Substitutions in a minibinder modelled against a Ponticaulis thiol-disulfide isomerase

The starting design was a 68-residue minibinder that laid two helices against a thiol-disulfide isomerase from Ponticaulis sp. All structures and binding outcomes described here were computed, and none was measured.

Target sequence: MRRYGLSLLAPLLLSLVACGPGPEPETEEIEIYEPKELNAPFYVIKEYSPERDPAADLAFTAEHAQAEDKRILLIVGGEWCIWCHYLADFLEEDLEVQKAFDETFVVTKINWSEDNKNEAFLNQFPPAEGYPFFIITDSSGNYIGTQGTAELEEGKSYDSAKMIAFAEKWRKS

Starting binder sequence: QSSVNMSLLSPEEQKEYREFLKEMMKENQKMYKLIKENPGKVSDKAKREFIEFREDLQKEQRDVFRQQ

Modelled complex:
């Protein structure tokens, strides 16, 4: 394997399954999955699940979008996705972004994972640059745009002003 | 940490690196599932290192994608 500028930690991941048996004293329990309770008012489908039908979920979301005269934001990702976890925390904590999102969108999560890539559904949209990935539709579920989320990051979270500008860009007038 | 500058690689090296990142993304999901399904069998130090790796791997994949 050639060196391509990945951190020295990349070789260590190949050994994590077999790594050291001697545990250090535990000082905290580390979660590696998304928080369970999401309270933001714009959510329709709140979970990434390989078992859900995304076409049915979009149709259901469109009923809400039409009733509220809003656009649809599909957040593509999975429980494996650490940046999807950071996004969910950010949207729960930043109330100004939450308000801006709620004025523009109803929001539904769409699973992509090795267990279920949802290719029949997702192939109708441009390919994701990475995860989480934003797909925007009109209130009927027709595709109108995408947004990569890497440019919206700040530290291990997201930039409030950029997120508000994103929501305002897509607001129905 | 800065991402690999793909323009410094030959076309074949770029293909090999993109394939490598795809395989690492698959391993990321396998390791996540393994740790989730085996609570208490992986040290907290290893979990922290895995979190850091997941952060860096996803950023590298996205940065490399954007160089296309």
């Amino acid at each position: 394997m050639r060196r391509y500028g990945l951190s020295l930690l990349a070789p260590l991941l190949l050994s994590l399954v077999a790594c050291g048996p001697g545990p250090e004293p535990e000082t905290e329990e580390i979660e590696i999955y998304e928080p369970k309770e999401l309270n933001a008012p714009f959510y329709v489908i709140k979970e990434y699940s390989p078992e859900r039908d995304p076409a049915a979920d979009l149709a259901f979301t469109a009923e809400h979008a039409q009733a509220e005269d809003k656009r649809i934001l599909l957040i593509v990702g999975g429980e494996w996705c650490i940046w999807c976890h950071y996004l969910a925390d950010f949207l729960e904590e930043d109330l100004e972004v939450q308000k801006a999102f709620d004025e523009t969108f109803v929001v539904t999560k769409i699973n992509w994972s090795e267990d279920n890539k949802n290719e029949a559904f997702l192939n109708q949209f441009p390919p994701a640059e990475g995860y989480p990935f934003f797909i925007i539709t009109d209130s009927s579920g027709n595709y109108i745009g995408t947004q990569g989320t890497a440019e919206l990051e700040e530290g291990k979270s997201y930039d409030s002003a950029k997120m508000i500008a994103f929501a305002e860009k897509w607001r129905k007038s | 940490q800065s991402s690999v500058n793909m323009s410094l690689l030959s076309p074949e090296e770029q293909k090999e690196y993109r394939e490598f990142l795809k395989e690492m993304m698959k391993e990321n999901q396998k390791m996540y599932k393994l740790i989730k399904e085996n609570p208490g069998k992986v040290s907290d130090k290893a979990k922290r290192e895995f979190i850091e790796f997941r952060e860096d791997l996803q950023k590298e994949q996205r940065d490399v994608f954007r160089q296309q």

The binder's first helix brought Met25, Gln29 and Tyr32 against target Trp80. Its second helix ran from target Ile30, past the Trp80–Trp83 segment, to an acidic patch where binder Arg62 and Arg66 paired with target Glu153 and Glu151. Each new design was built from the best one so far, termed the reference, and compared with it.

The D44S/F65M design's predicted affinity for the target decreased sharply. In the binder's second helix, Asp44 had rested against target Ile30, whereas Ser44 met Glu26 and hydrogen-bonded to the Glu28 backbone. Binder Met65 lay against target Glu129, as Phe65 had. Further away, binder Phe20, Gln29 and Met31 lost contact with target Leu6, Ser113 and Leu13, respectively. The decline could not be assigned to either substitution, and both were discarded.

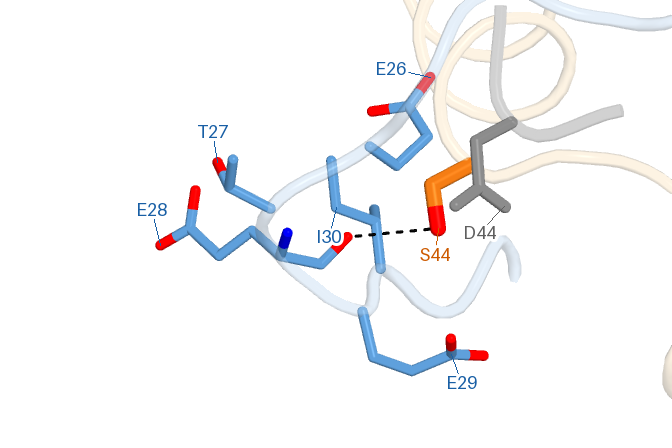
D44S beside target Glu26, Glu28 and Ile30, with the old side chain gray, the new one orange and target residues blue. Each close-up shows one of several predicted models, with close polar atoms joined by dashes; the text goes by what most predictions agree on, which may be fewer bonds.

Versus the reference, the I35M/F65L design was probably the weaker binder. Met35, in the first helix, kept the contact with target Ile32, and Leu65 kept that with Glu129. However, binder Arg48 lost its salt bridge to target Glu28, and binder Gln58 left Trp83 and traded a backbone hydrogen bond at Tyr131 for one at Trp80. Both designs lacking Phe65 had now fared worse, hinting that its broad ring was useful, although neither isolated it. The starting design remained the reference.

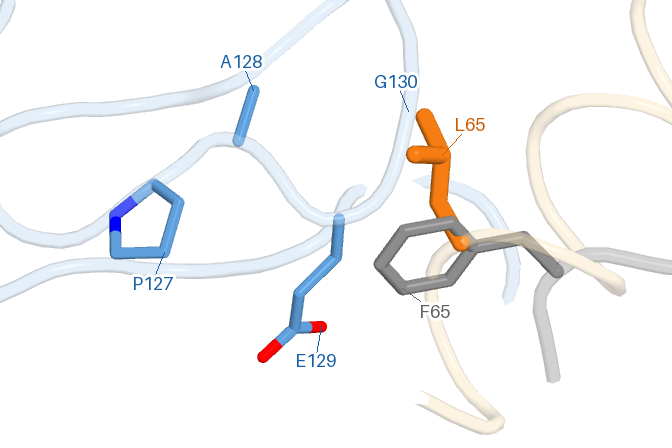
F65L beside the target segment from Pro127 to Gly130.

When the D44K/R54Q design was set against the reference, its predicted binding was superior. Binder Lys44 stayed on target Ile30 and formed a salt bridge to Glu28, taking that role from Arg48. Binder Gln54 retained the arginine's contact with target Ile82 and its hydrogen bond to the Trp80 backbone, while adding a hydrogen bond to Tyr33. The shorter, neutral amide may have suited this partly hydrophobic site, though the two contributions were not separated. Both substitutions entered the reference.

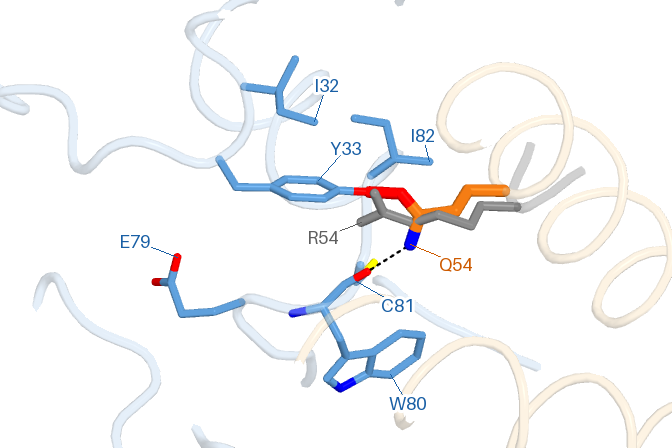
R54Q among target Tyr33, Trp80 and Ile82.

With S43R and F53V in place, modelled binding was about the same as for the reference. Binder position 43, in the loop before the second helix, only grazed the target as either serine or arginine. Binder Phe53 had contacted target Leu9, Leu12 and Leu13, and the smaller Val53 kept the first two, suggesting that this leucine-rich surface did not require an aromatic ring. New backbone hydrogen bonds near the binder loop brought no net benefit, and neither substitution was kept.

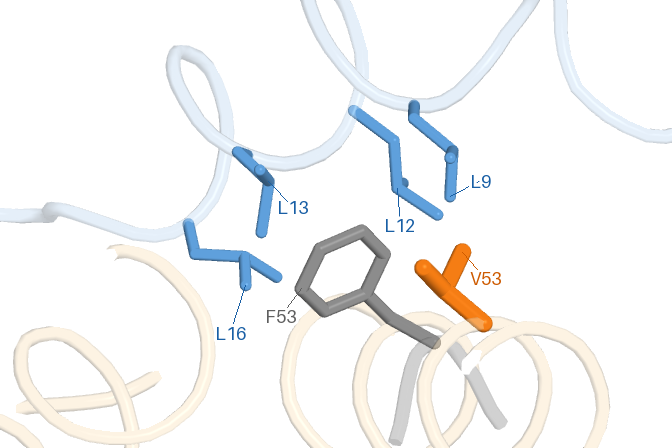
F53V facing target Leu9, Leu12, Leu13 and Leu16.

Placing I51V and Q61Y on the binder raised predicted binding above that of the reference. Ile51 had only brushed target Ile32, Ile82 and Tyr86, whereas Val51 settled against Ile82. Gln61 had hydrogen-bonded to the target Glu129 backbone, and Tyr61 instead lay on Gly130, where the absence of a side chain can let a ring approach the main chain. Binder Gln58 also gained packing and a backbone hydrogen bond at target Trp83. Closer seating of the second helix was a plausible explanation, and the pair was carried forward.

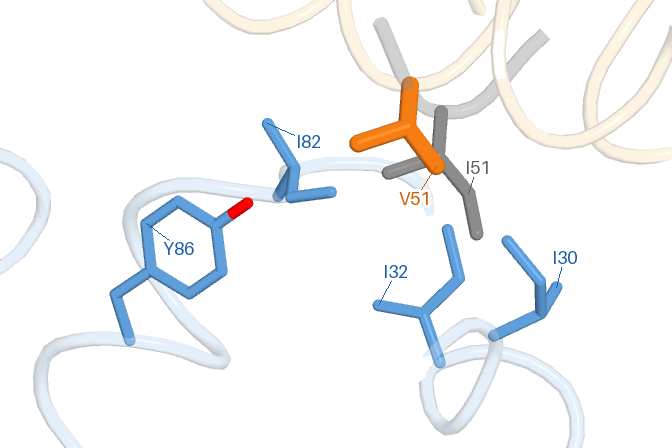
I51V near target Ile32, Ile82 and Tyr86.

According to the prediction, the L9F/Q58E design bound the target better than the reference. Leu9, in the binder's N-terminal loop, had scarcely reached target Arg2, and Phe9 had no persistent partner. Binder Glu58 preserved the glutamine's contacts with target Trp80, Cys81 and Trp83 and its hydrogen bonds to the Ile82 and Trp83 backbone, and it added packing against Ile82. These two residues begin a target helix, where exposed backbone NH groups tend to welcome a carboxylate. Glu58 was thus the likelier source of the gain, and both substitutions were adopted.

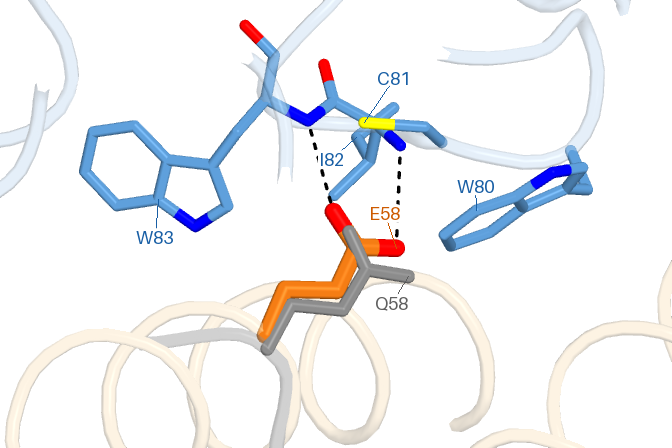
Q58E against target Trp80, Cys81, Ile82 and Trp83.

The computed affinity of the E27P/F53Y design decreased. Binder position 27 had no lasting target contact before or after, but proline could have strained the first helix. Binder Phe53, which by then lay on target Leu8 and Leu12, gave way to a tyrosine that merely skimmed Ser7. A hydroxyl may have been less welcome among leucines than the nonpolar phenylalanine or valine. Either effect could have been responsible, and the reference was unchanged.

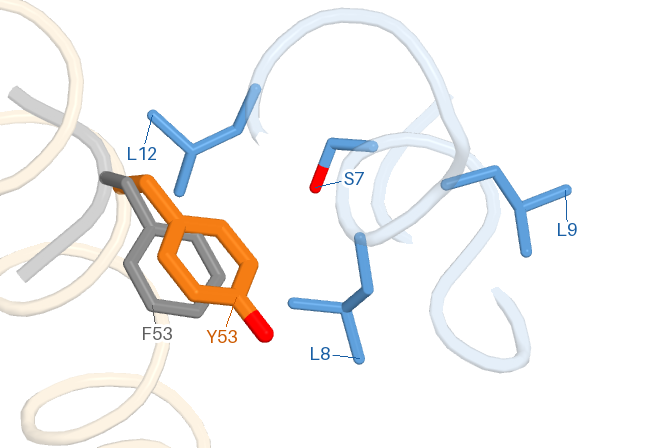
F53Y near target Ser7, Leu8 and Leu12.

Relative to the reference, the F50Y/E58V design was predicted to be a much weaker binder. Binder position 50 moved from target Tyr33 to Ile32. Binder Val58 touched only target Trp83, giving up the rest of the glutamate's packing and both hydrogen bonds, and the binder shifted on the target. A short hydrocarbon side chain cannot accept hydrogen bonds, so the loss of this anchor probably contributed. The design was set aside.

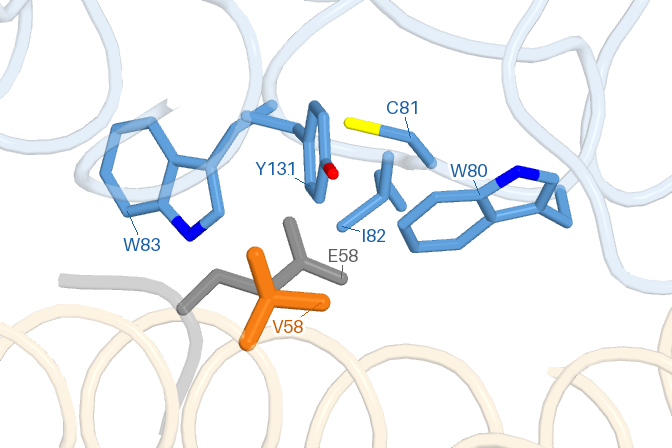
E58V beside target Trp80 to Trp83 and Tyr131.

The E58K/R62H design was compared with the reference, and its modelled binding was far inferior. Binder Lys58 kept contact with target Trp83 but paired with Glu153 and made neither backbone hydrogen bond. Binder Arg62 had lain on target Trp83 and Gly130, hydrogen-bonded to the Tyr131 backbone and formed a salt bridge with Glu153, while His62 reached only Ala150. The binder moved, and its Glu55 lost hydrogen bonds to target Trp83 and Tyr86. The new salt bridge apparently could not make up for this network, and neither substitution was retained.

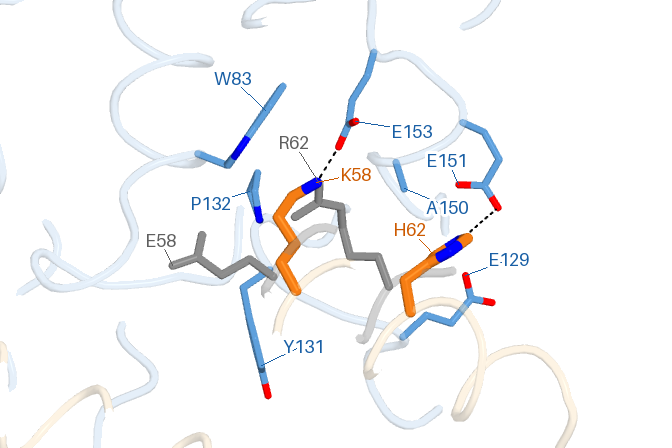
R62H and E58K near target Trp83, Tyr131, Ala150 and Glu153.

With K44L and E55Q in place, predicted binding matched that of the reference. Binder Lys44, whose salt bridge now ran to target Glu29, became a leucine with only glancing contacts. Binder Gln55 lost the glutamate's salt bridge to target Lys156 but kept its packing and its hydrogen bonds with Trp83 and Tyr86. Both ion pairs therefore seemed dispensable, although new hydrophobic contacts elsewhere may have compensated. The reference stood.

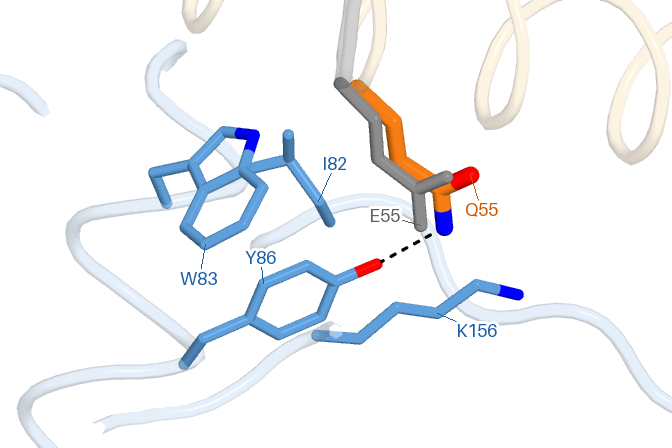
E55Q among target Trp83, Tyr86 and Lys156.

Introducing M24Q and E49N into the binder left computed binding level with the reference. Gln24, in the first helix, gained a contact with target Leu9 that the methionine had lacked. Position 49, in the second, exchanged a marginal contact with target Pro11 for one with Leu12. The binder shifted without apparent cost, suggesting that both positions were peripheral, and the pair was not adopted.

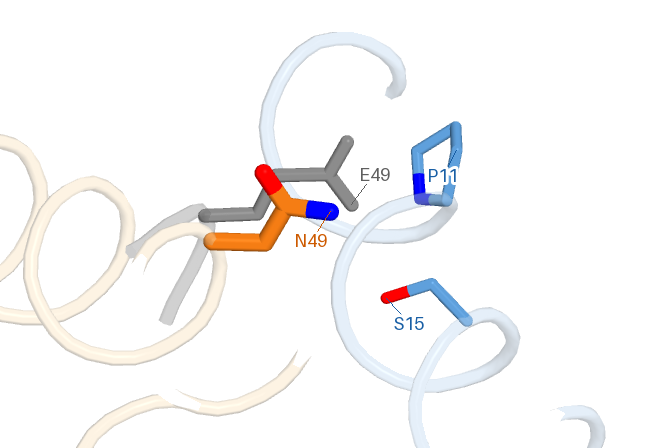
E49N near target Pro11 and Ser15.

According to the model, the Y32W/R62F design bound far worse than the reference. Binder Trp32 stayed on target Tyr33 and Trp80, adding contact with Ile82 and a hydrogen bond to the Glu79 backbone. Binder Phe62 lay against target Trp80, Gly130 and Tyr131 but could supply neither the arginine's hydrogen bond nor its salt bridge. The binder was displaced, and its Tyr61 left Gly130. As with histidine, the result suggested that position 62 needed a long, charged hydrogen-bond donor, though a cost from the bulkier Trp32 was not excluded. Both substitutions were dropped.

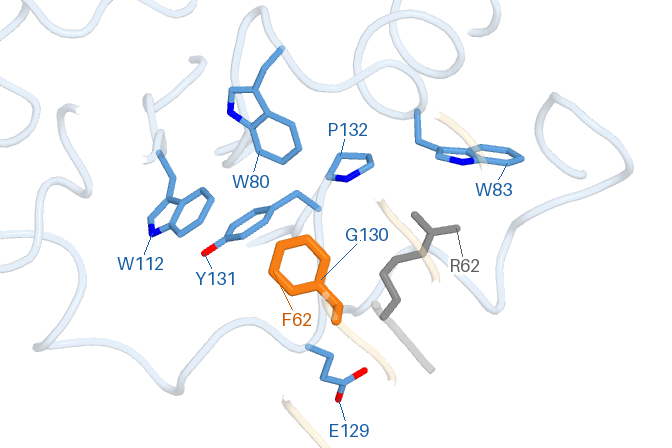
R62F among target Trp80, Trp83, Gly130 and Tyr131.

Predicted affinity was maintained in the F9Y/K59V design. Binder position 9 still had no regular target partner. Binder Val59 preserved the lysine's contact with target Trp83 but not its salt bridge to Glu153, and the binding orientation changed. The charge may have been redundant because binder Arg62 engaged the same glutamate. The reference was kept.

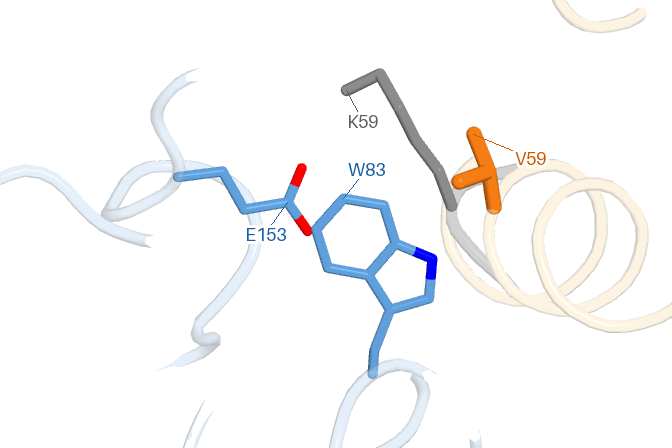
K59V beside target Trp83 and Glu153.

Versus the reference, the F9L/K44D design was probably an equally good binder. Both substitutions restored starting residues: Leu9 grazed target Tyr4, and Asp44 gave up the lysine's packing on target Glu26 and Glu29, along with the salt bridge. Tolerance of these reversions suggested that Gln54 and Glu58 had supplied most of the gains in their respective designs. The reference retained Phe9 and Lys44.

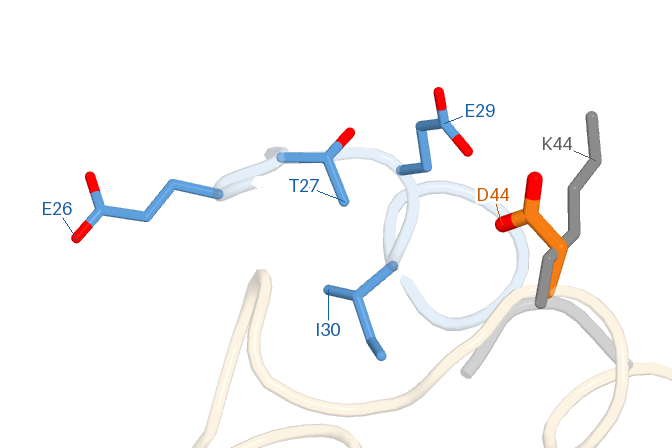
K44D near target Glu26, Glu29 and Ile30.

Set against the reference, the Q29H/Y32E design showed markedly inferior predicted binding. Binder His29 kept the glutamine's contacts with target Trp80, Ser113 and Glu114, and added a hydrogen bond to Trp80 and packing on Trp112. Binder Glu32, however, held only Trp80, losing the tyrosine's contacts with target Tyr33 and Glu79. Removing an aromatic surface and placing a negative charge near Glu79 was the more plausible cause, and the pair was not carried forward.

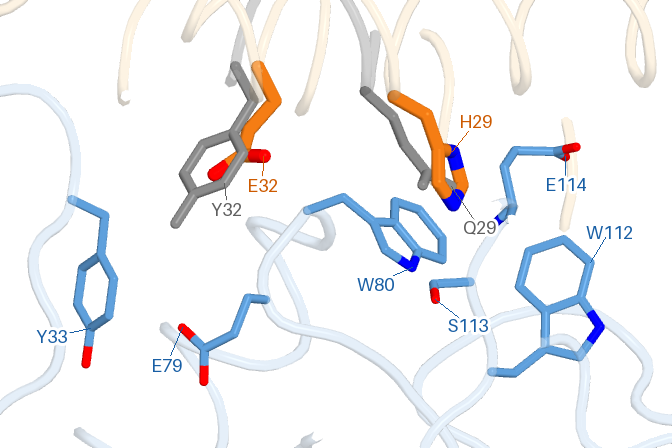
Q29H and Y32E around target Tyr33, Glu79, Trp80 and Glu114.

The best design overall was the one obtained with L9F/Q58E, which also carried D44K, I51V, R54Q and Q61Y. It was predicted to bind far better than the starting design, with a confidently modelled interface.

Final binder sequence: QSSVNMSLFSPEEQKEYREFLKEMMKENQKMYKLIKENPGKVSKKAKREFVEFQEDLEKEYRDVFRQQ

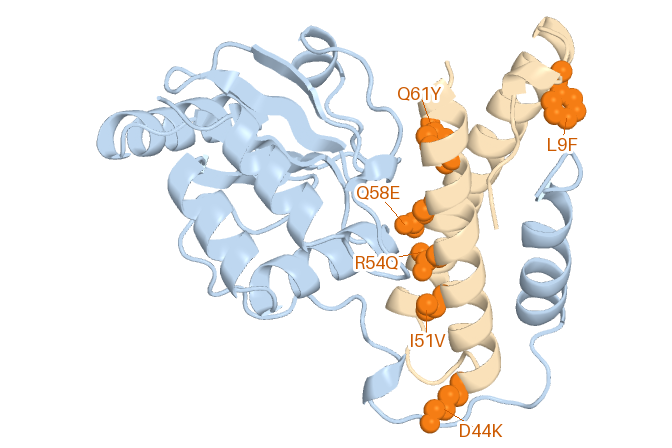
The final complex, with the target pale blue, the binder pale orange and side chains that differ from the start as orange spheres.

Taken together, the predictions favored a binder centered on target Trp80–Trp83, with the caveat that substitutions were always tested in pairs. The preferred core had glutamate at binder position 58 to hydrogen-bond to that segment's backbone, and arginine at 62 to reach target Tyr131 and Glu153. Around these, the models favored Gln54 between target Tyr33 and Trp80, compact Val51 against Ile82, Tyr61 over Gly130, Phe65 against Glu129, and Tyr32 against Tyr33 and Trp80. Binder position 55 accepted glutamate or glutamine and position 53 phenylalanine or valine, while charge at 44 and 59 appeared optional. The predictions argued against valine or lysine at 58, histidine or phenylalanine at 62, glutamate or tryptophan at 32 and, less firmly, aliphatic replacements at 65, tyrosine at 53 and proline within the first helix.